# Editing a minibinder against a PadR-like regulator

The target is a bacterial transcriptional regulator of the PadR-like family.

Target sequence: MPPKRKQQYRHMPAFILLALAEGPIHGGAIHTVLAERMPLYKPDTSAIYRTLQQLEQDGEVVSEWDTSKSGPARKRYQLTGAGWKKLEYWREDIEMRIANLQYFLTTYQAIVKG

Starting binder sequence: SEERVRELIRLAWEAINAAVATGDPKEMARATQEARETLKQLQEIRAKSPLPKKLVDDIHSVKFNILTAMAEMQ

Predicted starting complex, target first:
């Protein structure tokens, strides 16, 4: 996949944590959730899996096999307290990035309007 | 065809379930390999023709669960 996804890759943990903030999700469904909510963001299933492994290793999510429904057993993920704290870190990081991008856009527009 | 894709998805899930349910590492490895081969067929079909969104989502779910089962084999 082309380098345009370096930004997608950097923020993938933030959007996974954001999705889990709405409630526990089976790991296989996270691709669908991200693709539906961010149409310009096309996550790779292997990248999602590896990101979830890292988040779990860091204690930010936990998982367990869900066998409670008919059909195949699936791994369900949910946020921990550390995951909520990391989501707040990402909120602050994203706010700073937005401010920088808005400076660029407003400055560019002022220059070309002149 | 879409009916062939649905059949392959069912077979992949059956293999994943067998791999997850077994306590025998040899059976886990065998069933996981069967699921991987079935996923390969699904991906080949997907590469050649567009599929309904529901089926594409199911293929992603199958792939995720195969990766999970492989990690548990260590």
């Amino acid at each position: 996949m082309p380098p345009k996804r370096k930004q997608q890759y950097r923020h993938m943990p933030a959007f996974i944590l954001l999705a889990l903030a709405e409630g526990p999700i089976h790991g296989g469904a996270i691709h669908t959730v991200l693709a539906e909510r961010m149409p310009l963001y096309k996550p790779d299933t292997s990248a999602i899996y590896r990101t979830l492994q890292q988040l779990e290793q860091d204690g930010e999510v936990v998982s367990e096999w869900d066998t409670s429904k008919s059909g195949p057993a699936r791994k369900r993920y949910q946020l921990t307290g550390a995951g909520w704290k990391k989501l707040e870190y990402w909120r602050e990081d994203i706010e700073m990035r937005i401010a920088n991008l808005q400076y660029f856009l407003t400055t560019y527009q002022a220059i070309v309007k002149g | 065809s879409e009916e062939r894709v649905r059949e392959l998805i069912r077979l992949a899930w059956e293999a994943i379930n067998a791999a997850v349910a077994t306590g025998d590492p040899k059976e886990m490895a065998r069933a996981t390999q069967e699921a991987r081969e079935t996923l390969k067929q699904l991906q080949e079909i997907r590469a050649k023709s567009p599929l309904p969104k529901k089926l594409v989502d199911d293929i992603h779910s199958v792939k995720f669960n195969i990766l999970t089962a492989m990690a548990e084999m260590q």

All structures and effects here are computed rather than measured, with each effect resting on how a predictive model rates the interface.

Round 1. Does N17→T, in the binder's first helix, leave binding intact? Prediction: Yes, and it improves it. Both side chains hydrogen-bond to the backbone of A73 in a target loop, but threonine rests against A73 where asparagine leans on neighboring P72. Elsewhere, binder V20, N65 and A69 gain contacts with target A73, R74 and W65, respectively. The shorter side chain may let the binder settle closer. This design becomes the parent, the base for further edits.

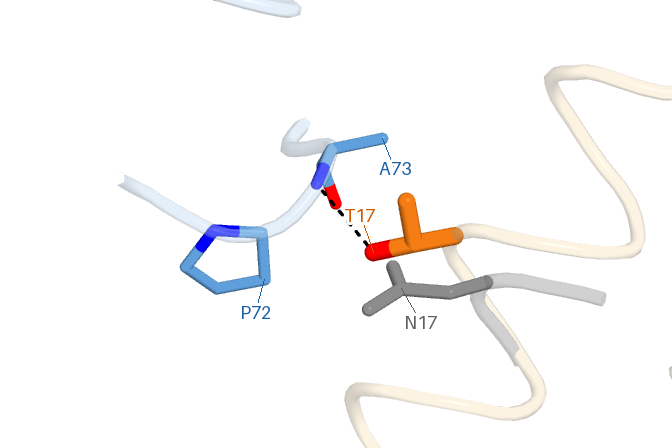
N17→T beside target P72 and A73, with the old side chain gray, the new one orange and target residues blue. Throughout, dashed lines are the polar contacts of just the one model drawn; the discussion ignores those that don't recur across predictions.

Round 2. Is binding impaired by I16→M, S61→A, N65→L and A71→R together? Prediction: Yes, severely. In the parent, I16 touches target W65, S61 meets target G28, and A71 grazes target Y49. Binder N65 lies against target W65 and R74 and hydrogen-bonds to the K75 backbone, which a leucine side chain cannot do. That loss may contribute, but the variant cannot be placed reliably, and no single edit can take the blame.

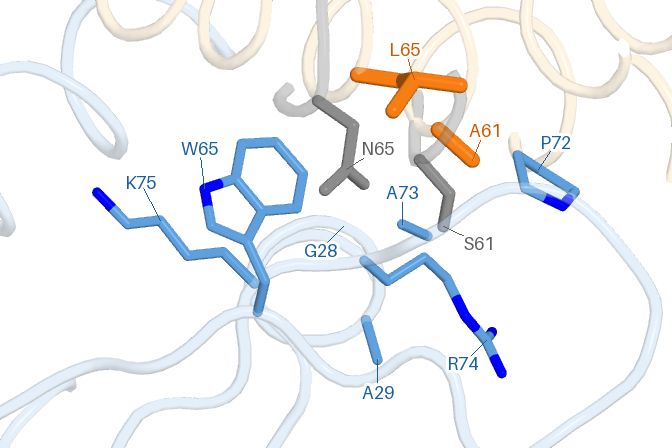
N65→L and S61→A, with target residues including G28, W65, R74 and K75.

Round 3. Is the effect of T17→W on affinity positive, negative, or null? Prediction: Strongly negative. The model finds no convincing way to dock this variant. Tryptophan replaces the small side chain bonded to the target's A73 backbone with a double ring, probably too bulky to fit against that loop. T17 stays.

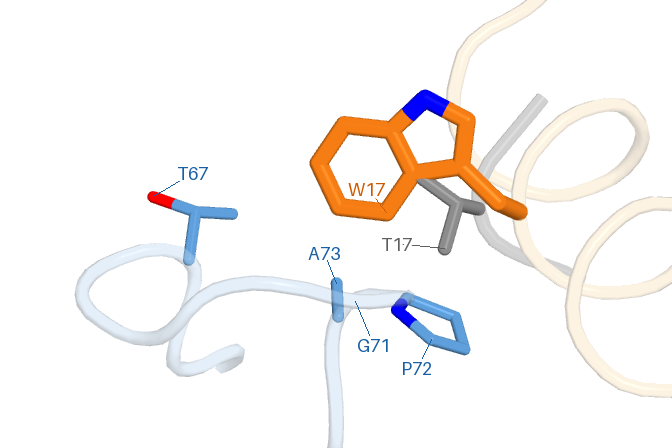
T17→W beside target T67, G71, P72 and A73.

Round 4. True or false: combining W13→Q, D57→S, H60→F and A71→V would boost affinity. Prediction: False; affinity falls sharply. The parent's W13 covers target P72 and R74, its D57 hydrogen-bonds to target T32, and its H60 bonds to target H31 and T45. Phenylalanine cannot make histidine's hydrogen bonds, a plausible cost, though with four edits and no dependable structure the cause stays open.

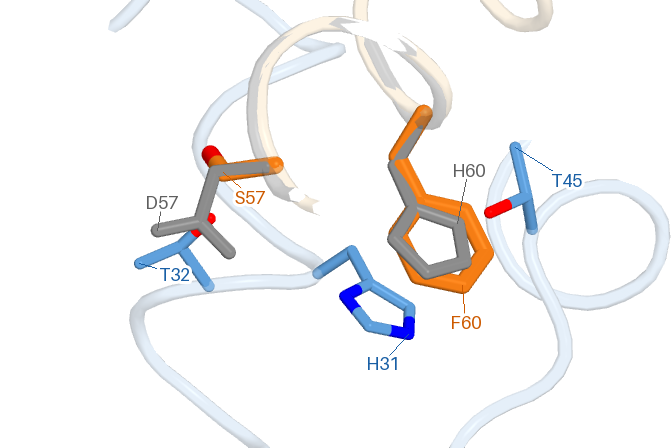
H60→F and D57→S overlaid on the parent's pose, with target H31, T32 and T45.

Round 5. Does T17→L make this binder stickier to the target? Prediction: No, far less sticky. Leucine has no polar group to offer the backbone of target A73, and the binder's placement again becomes uncertain. Taken with tryptophan, this suggests that larger, greasy side chains do not suit position 17.

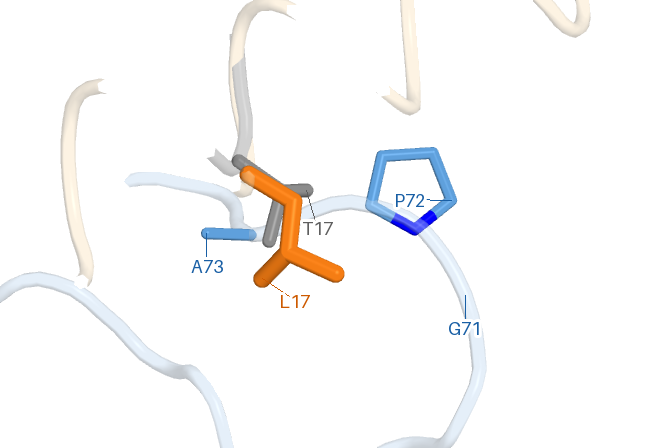
T17→L next to target G71, P72 and A73.

Round 6. Does F64→N, in the binder's third helix, leave binding intact? Prediction: No, it badly impairs binding. The parent's F64 fills a pocket lined by target G27, G28, T45, I48, Y49, L52 and Y77. Small, polar asparagine is probably a poor partner for this largely nonpolar surface, and no trustworthy complex emerges.

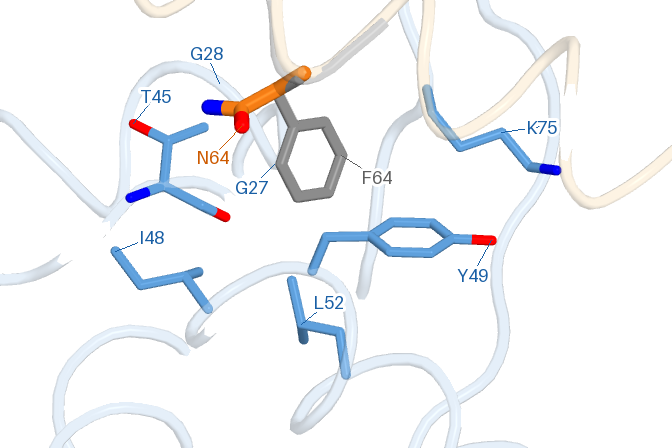
F64→N overlaid on the parent's pose, with target residues including G27, T45, I48, Y49 and L52.

Round 7. Is binding impaired by W13→E? Prediction: No, it's preserved. Glutamate keeps tryptophan's contact with target P72 but not with R74, and binder N65 also loses touch with that arginine. A large ring therefore seems dispensable at this first-helix position. With nothing gained, the parent keeps W13.

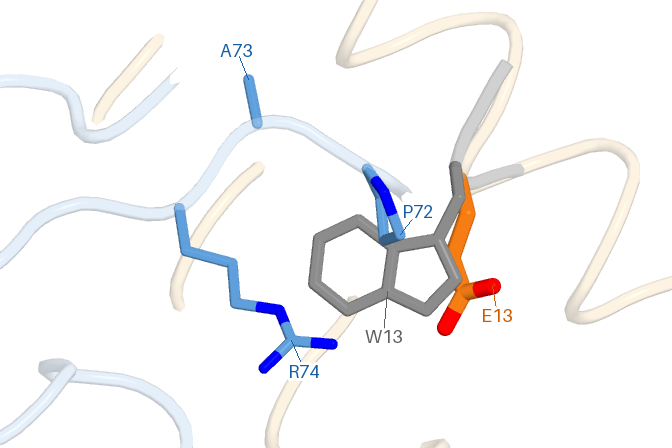
W13→E alongside target P72, A73 and R74.

Round 8. Is the effect of T68→V on affinity positive, negative, or null? Prediction: Positive, by a wide margin. The binder's threonine sits against W65 and K75 on the target's strands. Valine retains both contacts and adds target Y49. The two side chains are nearly the same shape, so the gain probably comes from putting a methyl group in place of a hydroxyl among aromatic neighbors. V68 joins the parent.

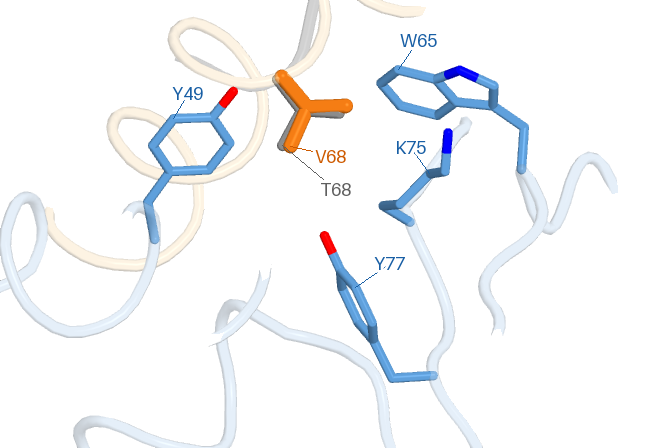
T68→V among target Y49, W65, K75 and Y77.

Round 9. True or false: S61→D would boost the binder's affinity for the target. Prediction: False; affinity stays about level. Serine touches target G28, whereas aspartate forms a salt bridge with target R74. Meanwhile binder D57, one helical turn away, loses its hydrogen bond and packing with target T32. The gain and losses may cancel, and the parent is unchanged.

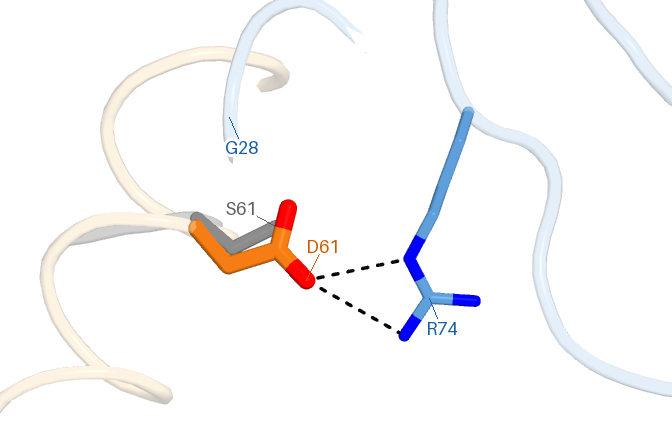
S61→D with target G28 and R74.

Round 10. Do V68→E and A69→L make the binder stickier? Prediction: No, much less sticky. Both positions touch target W65 in the parent, and the variant has no reliable docking arrangement. Glutamate is the likelier culprit, since it puts a charge where even threonine does worse than valine, but this pair does not separate the edits.

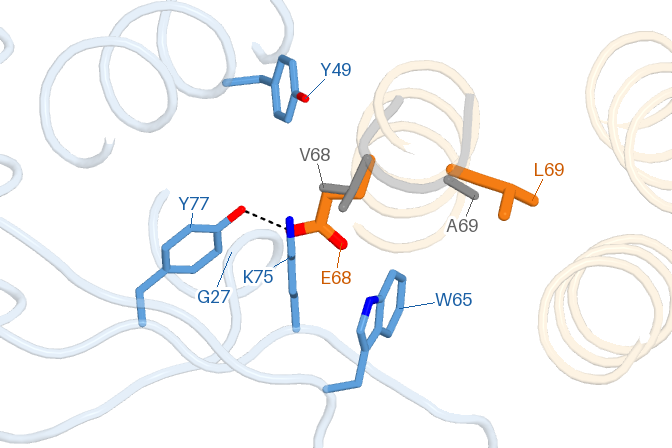
V68→E and A69→L near target G27, Y49, W65, K75 and Y77.

Round 11. Do W13→F, E14→S, E44→D and S61→D leave binding intact? Prediction: Yes, and they improve it. Phenylalanine preserves tryptophan's contacts with target P72 and R74 using a smaller ring. Binder D61 again trades target G28 for a salt bridge to R74, while binder D57 loses its hydrogen bond to target T32 but this time stays in contact. Binder positions 14 and 44 make no consistent target contact before or after. The credit belongs to the set, and all four edits carry forward.

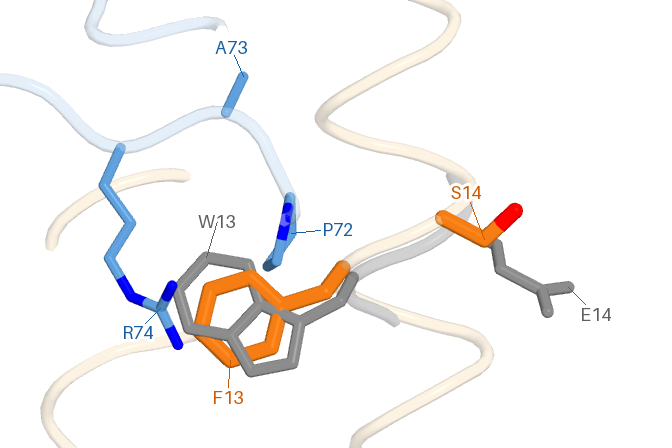
W13→F and E14→S, shown with target P72, A73 and R74.

Round 12. Is binding impaired by F13→N with E72→R? Prediction: Yes, heavily. Binder N13 reaches target P72 but no longer R74. The parent's E72 hydrogen-bonds to target W65 and forms a salt bridge with target K75; arginine keeps only the packing against W65 and may be repelled by the lysine. Binder I16 and N65 also let go of target W65, and binder T17 stops packing against target A73. Either edit could drive this wider loosening.

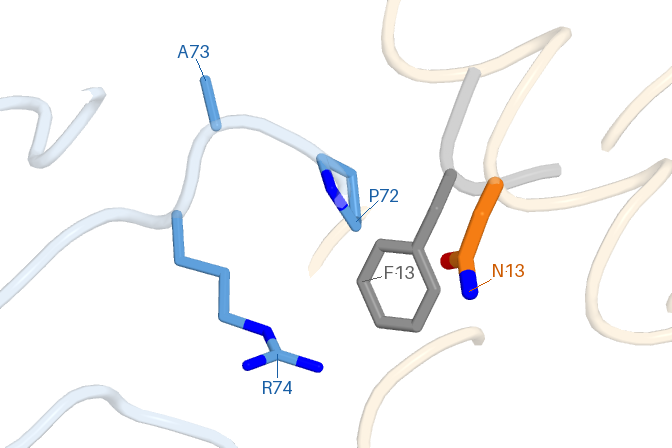
F13→N beside target P72, A73 and R74.

Round 13. Is the effect of A69→L plus A71→G on affinity positive, negative, or null? Prediction: Positive. Binder position 69 still meets target W65, and position 71 still only brushes target Y49, so the contacts do not explain the gain. Leucine may cover more of the tryptophan ring, though glycine could contribute too. Both edits enter the parent, and leucine's acceptance here adds to the suspicion on V68→E in round 10.

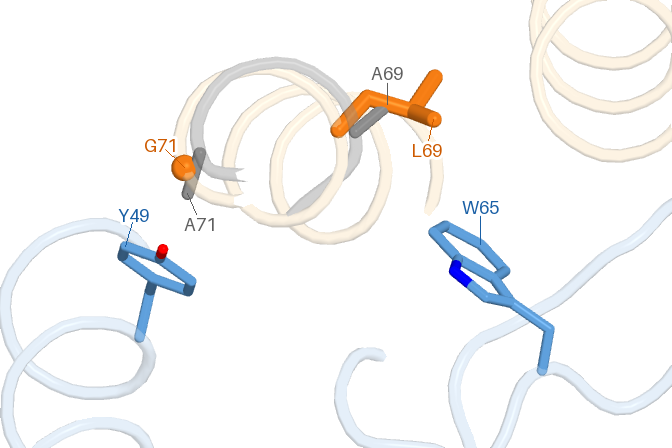
A69→L and A71→G with target Y49 and W65.

Round 14. True or false: F64→E would raise affinity. Prediction: False; affinity drops steeply. Glutamate touches target G27 and T45 but gives up the rest of the pocket, including I48, Y49, L52 and Y77. Binder H60 loses its hydrogen bond to target H31, and binder N65 parts from target R74. Burying a charge in this pocket is probably costly.

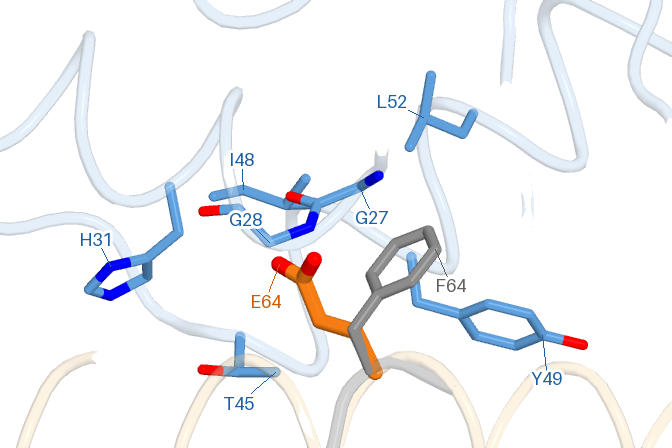
F64→E amid target residues including G27, H31, T45, Y49 and L52.

Round 15. Does T17→S make the binder stickier? Prediction: No, about equally sticky. Serine keeps the hydrogen bond to the target's A73 backbone while giving up threonine's packing there. A short side chain with a hydroxyl appears to be what counts, with the extra methyl adding little. The parent retains T17.

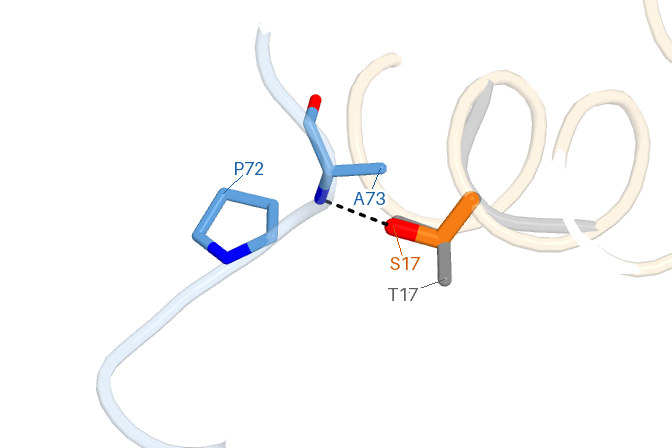
T17→S next to target P72 and A73.

Round 16. Do T17→N and E72→Y leave binding intact? Prediction: No, they impair it. Asparagine shifts back onto target P72, still bonded to the A73 backbone. Tyrosine packs against target W65 and hydrogen-bonds to it and K75, but cannot form glutamate's salt bridge. Binder F13 and I16 also lose target R74 and W65, respectively. Undoing round 1 plausibly costs something, while tyrosine's share is unclear.

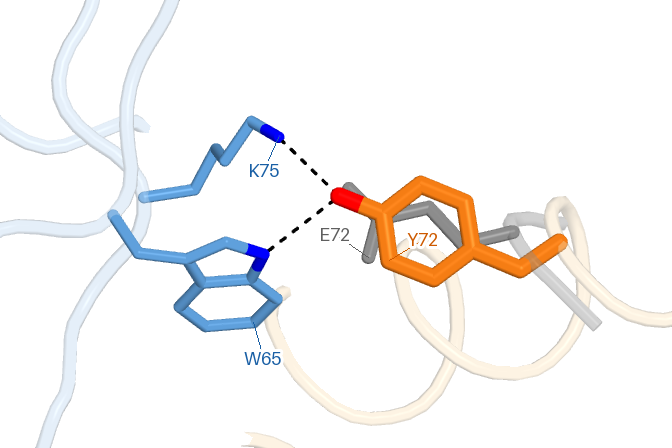
E72→Y alongside target W65 and K75.

Round 17. Is binding impaired by N65→Y and E72→F? Prediction: Yes, greatly. The parent uses these two side chains to hold target K75, through a backbone hydrogen bond and a salt bridge. Phenylalanine cannot supply the charge, and tyrosine may be too large for asparagine's place. The variant's position is too uncertain to check either idea.

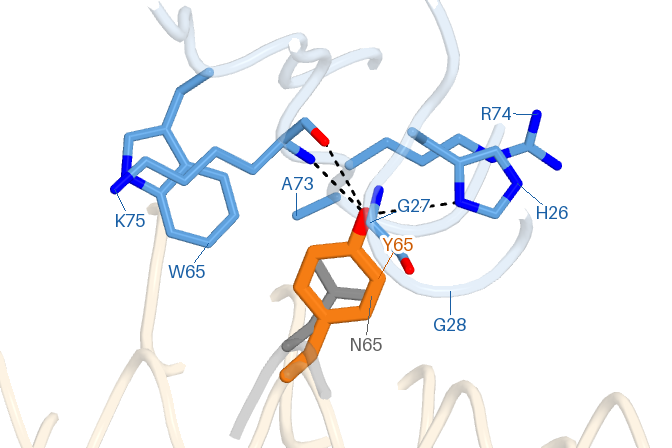
N65→Y with target residues including G27, W65, R74 and K75.

Round 18. Is the effect of F64→A on affinity positive, negative, or null? Prediction: Negative. Alanine only skims target G27, G28 and T45, leaving the pocket mostly vacant. Binder H60 loses its bond to target H31, although binder D61 gains packing against target R74. The setback is milder than with asparagine or glutamate, suggesting that underfilling this pocket costs less than offering it a polar group.

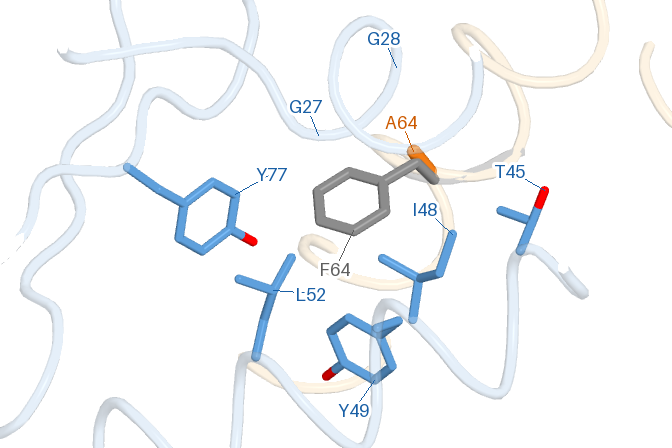
F64→A among target G27, G28, T45, I48, Y49, L52 and Y77.

Round 19. True or false: V20→A with F64→W would boost affinity. Prediction: False; affinity goes down a long way. Tryptophan occupies the pocket and adds a hydrogen bond to target Y77, but loses target G28 and T45, and the bond from binder H60 to target H31 disappears. Alanine keeps valine's contact with target W65 but not A73. An oversized ring, a looser first helix, or both could be responsible, and neither edit is kept.

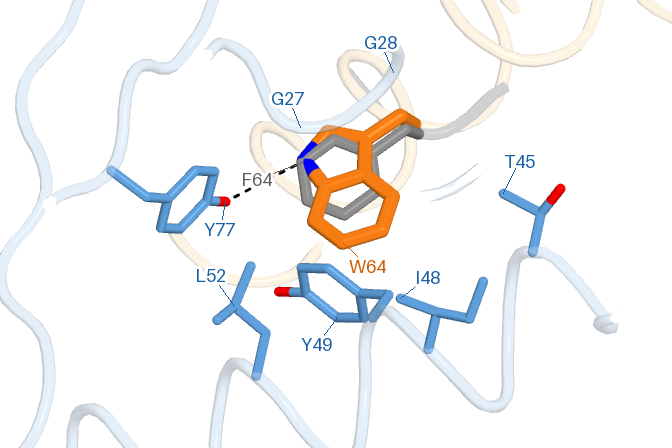
F64→W among target G27, G28, T45, I48, Y49, L52 and Y77.

The best design overall comes from round 13 and carries W13→F, E14→S, N17→T, E44→D, S61→D, T68→V, A69→L and A71→G. It is predicted to bind far better than the starting design, and its interface is modelled with confidence.

Final binder sequence: SEERVRELIRLAFSAITAAVATGDPKEMARATQEARETLKQLQDIRAKSPLPKKLVDDIHDVKFNILVLMGEMQ

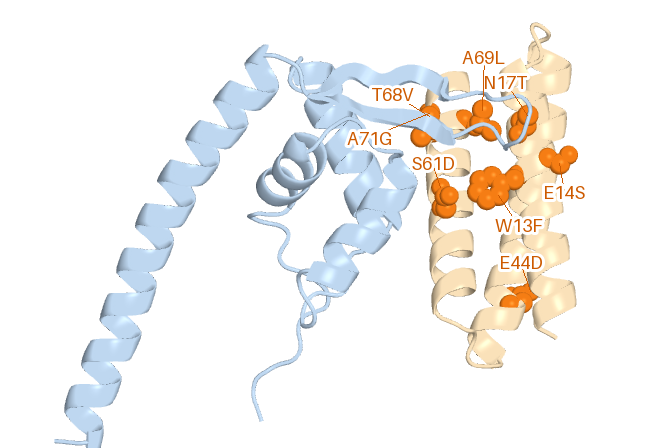
The whole final complex, with the target pale blue, the binder pale orange and side chains that differ from the start as orange spheres.

The predictions favor a binder whose third helix presents a nonpolar center. Phenylalanine is the best residue tried at position 64, filling the pocket around target I48, Y49, L52 and Y77. Valine at 68, against target Y49, W65 and K75, gives the clearest single gain. On the first helix, position 17 does best with threonine or serine bonded to the target's A73 backbone. Position 13 is more forgiving, and the binder's F13, D61 and L69 appear in improvements only alongside other edits.

Around that center, the favored design keeps its polar partners: binder H60 with target H31 and T45, binder N65 with the target's K75 backbone, and binder E72 with target W65 and K75. These positions change only in combination with others, so their individual importance is less certain, but keeping them is the cautious choice. The predictions argue most directly against bulky, greasy residues at 17, polar residues at 68, and small, polar or charged replacements for the ring at 64.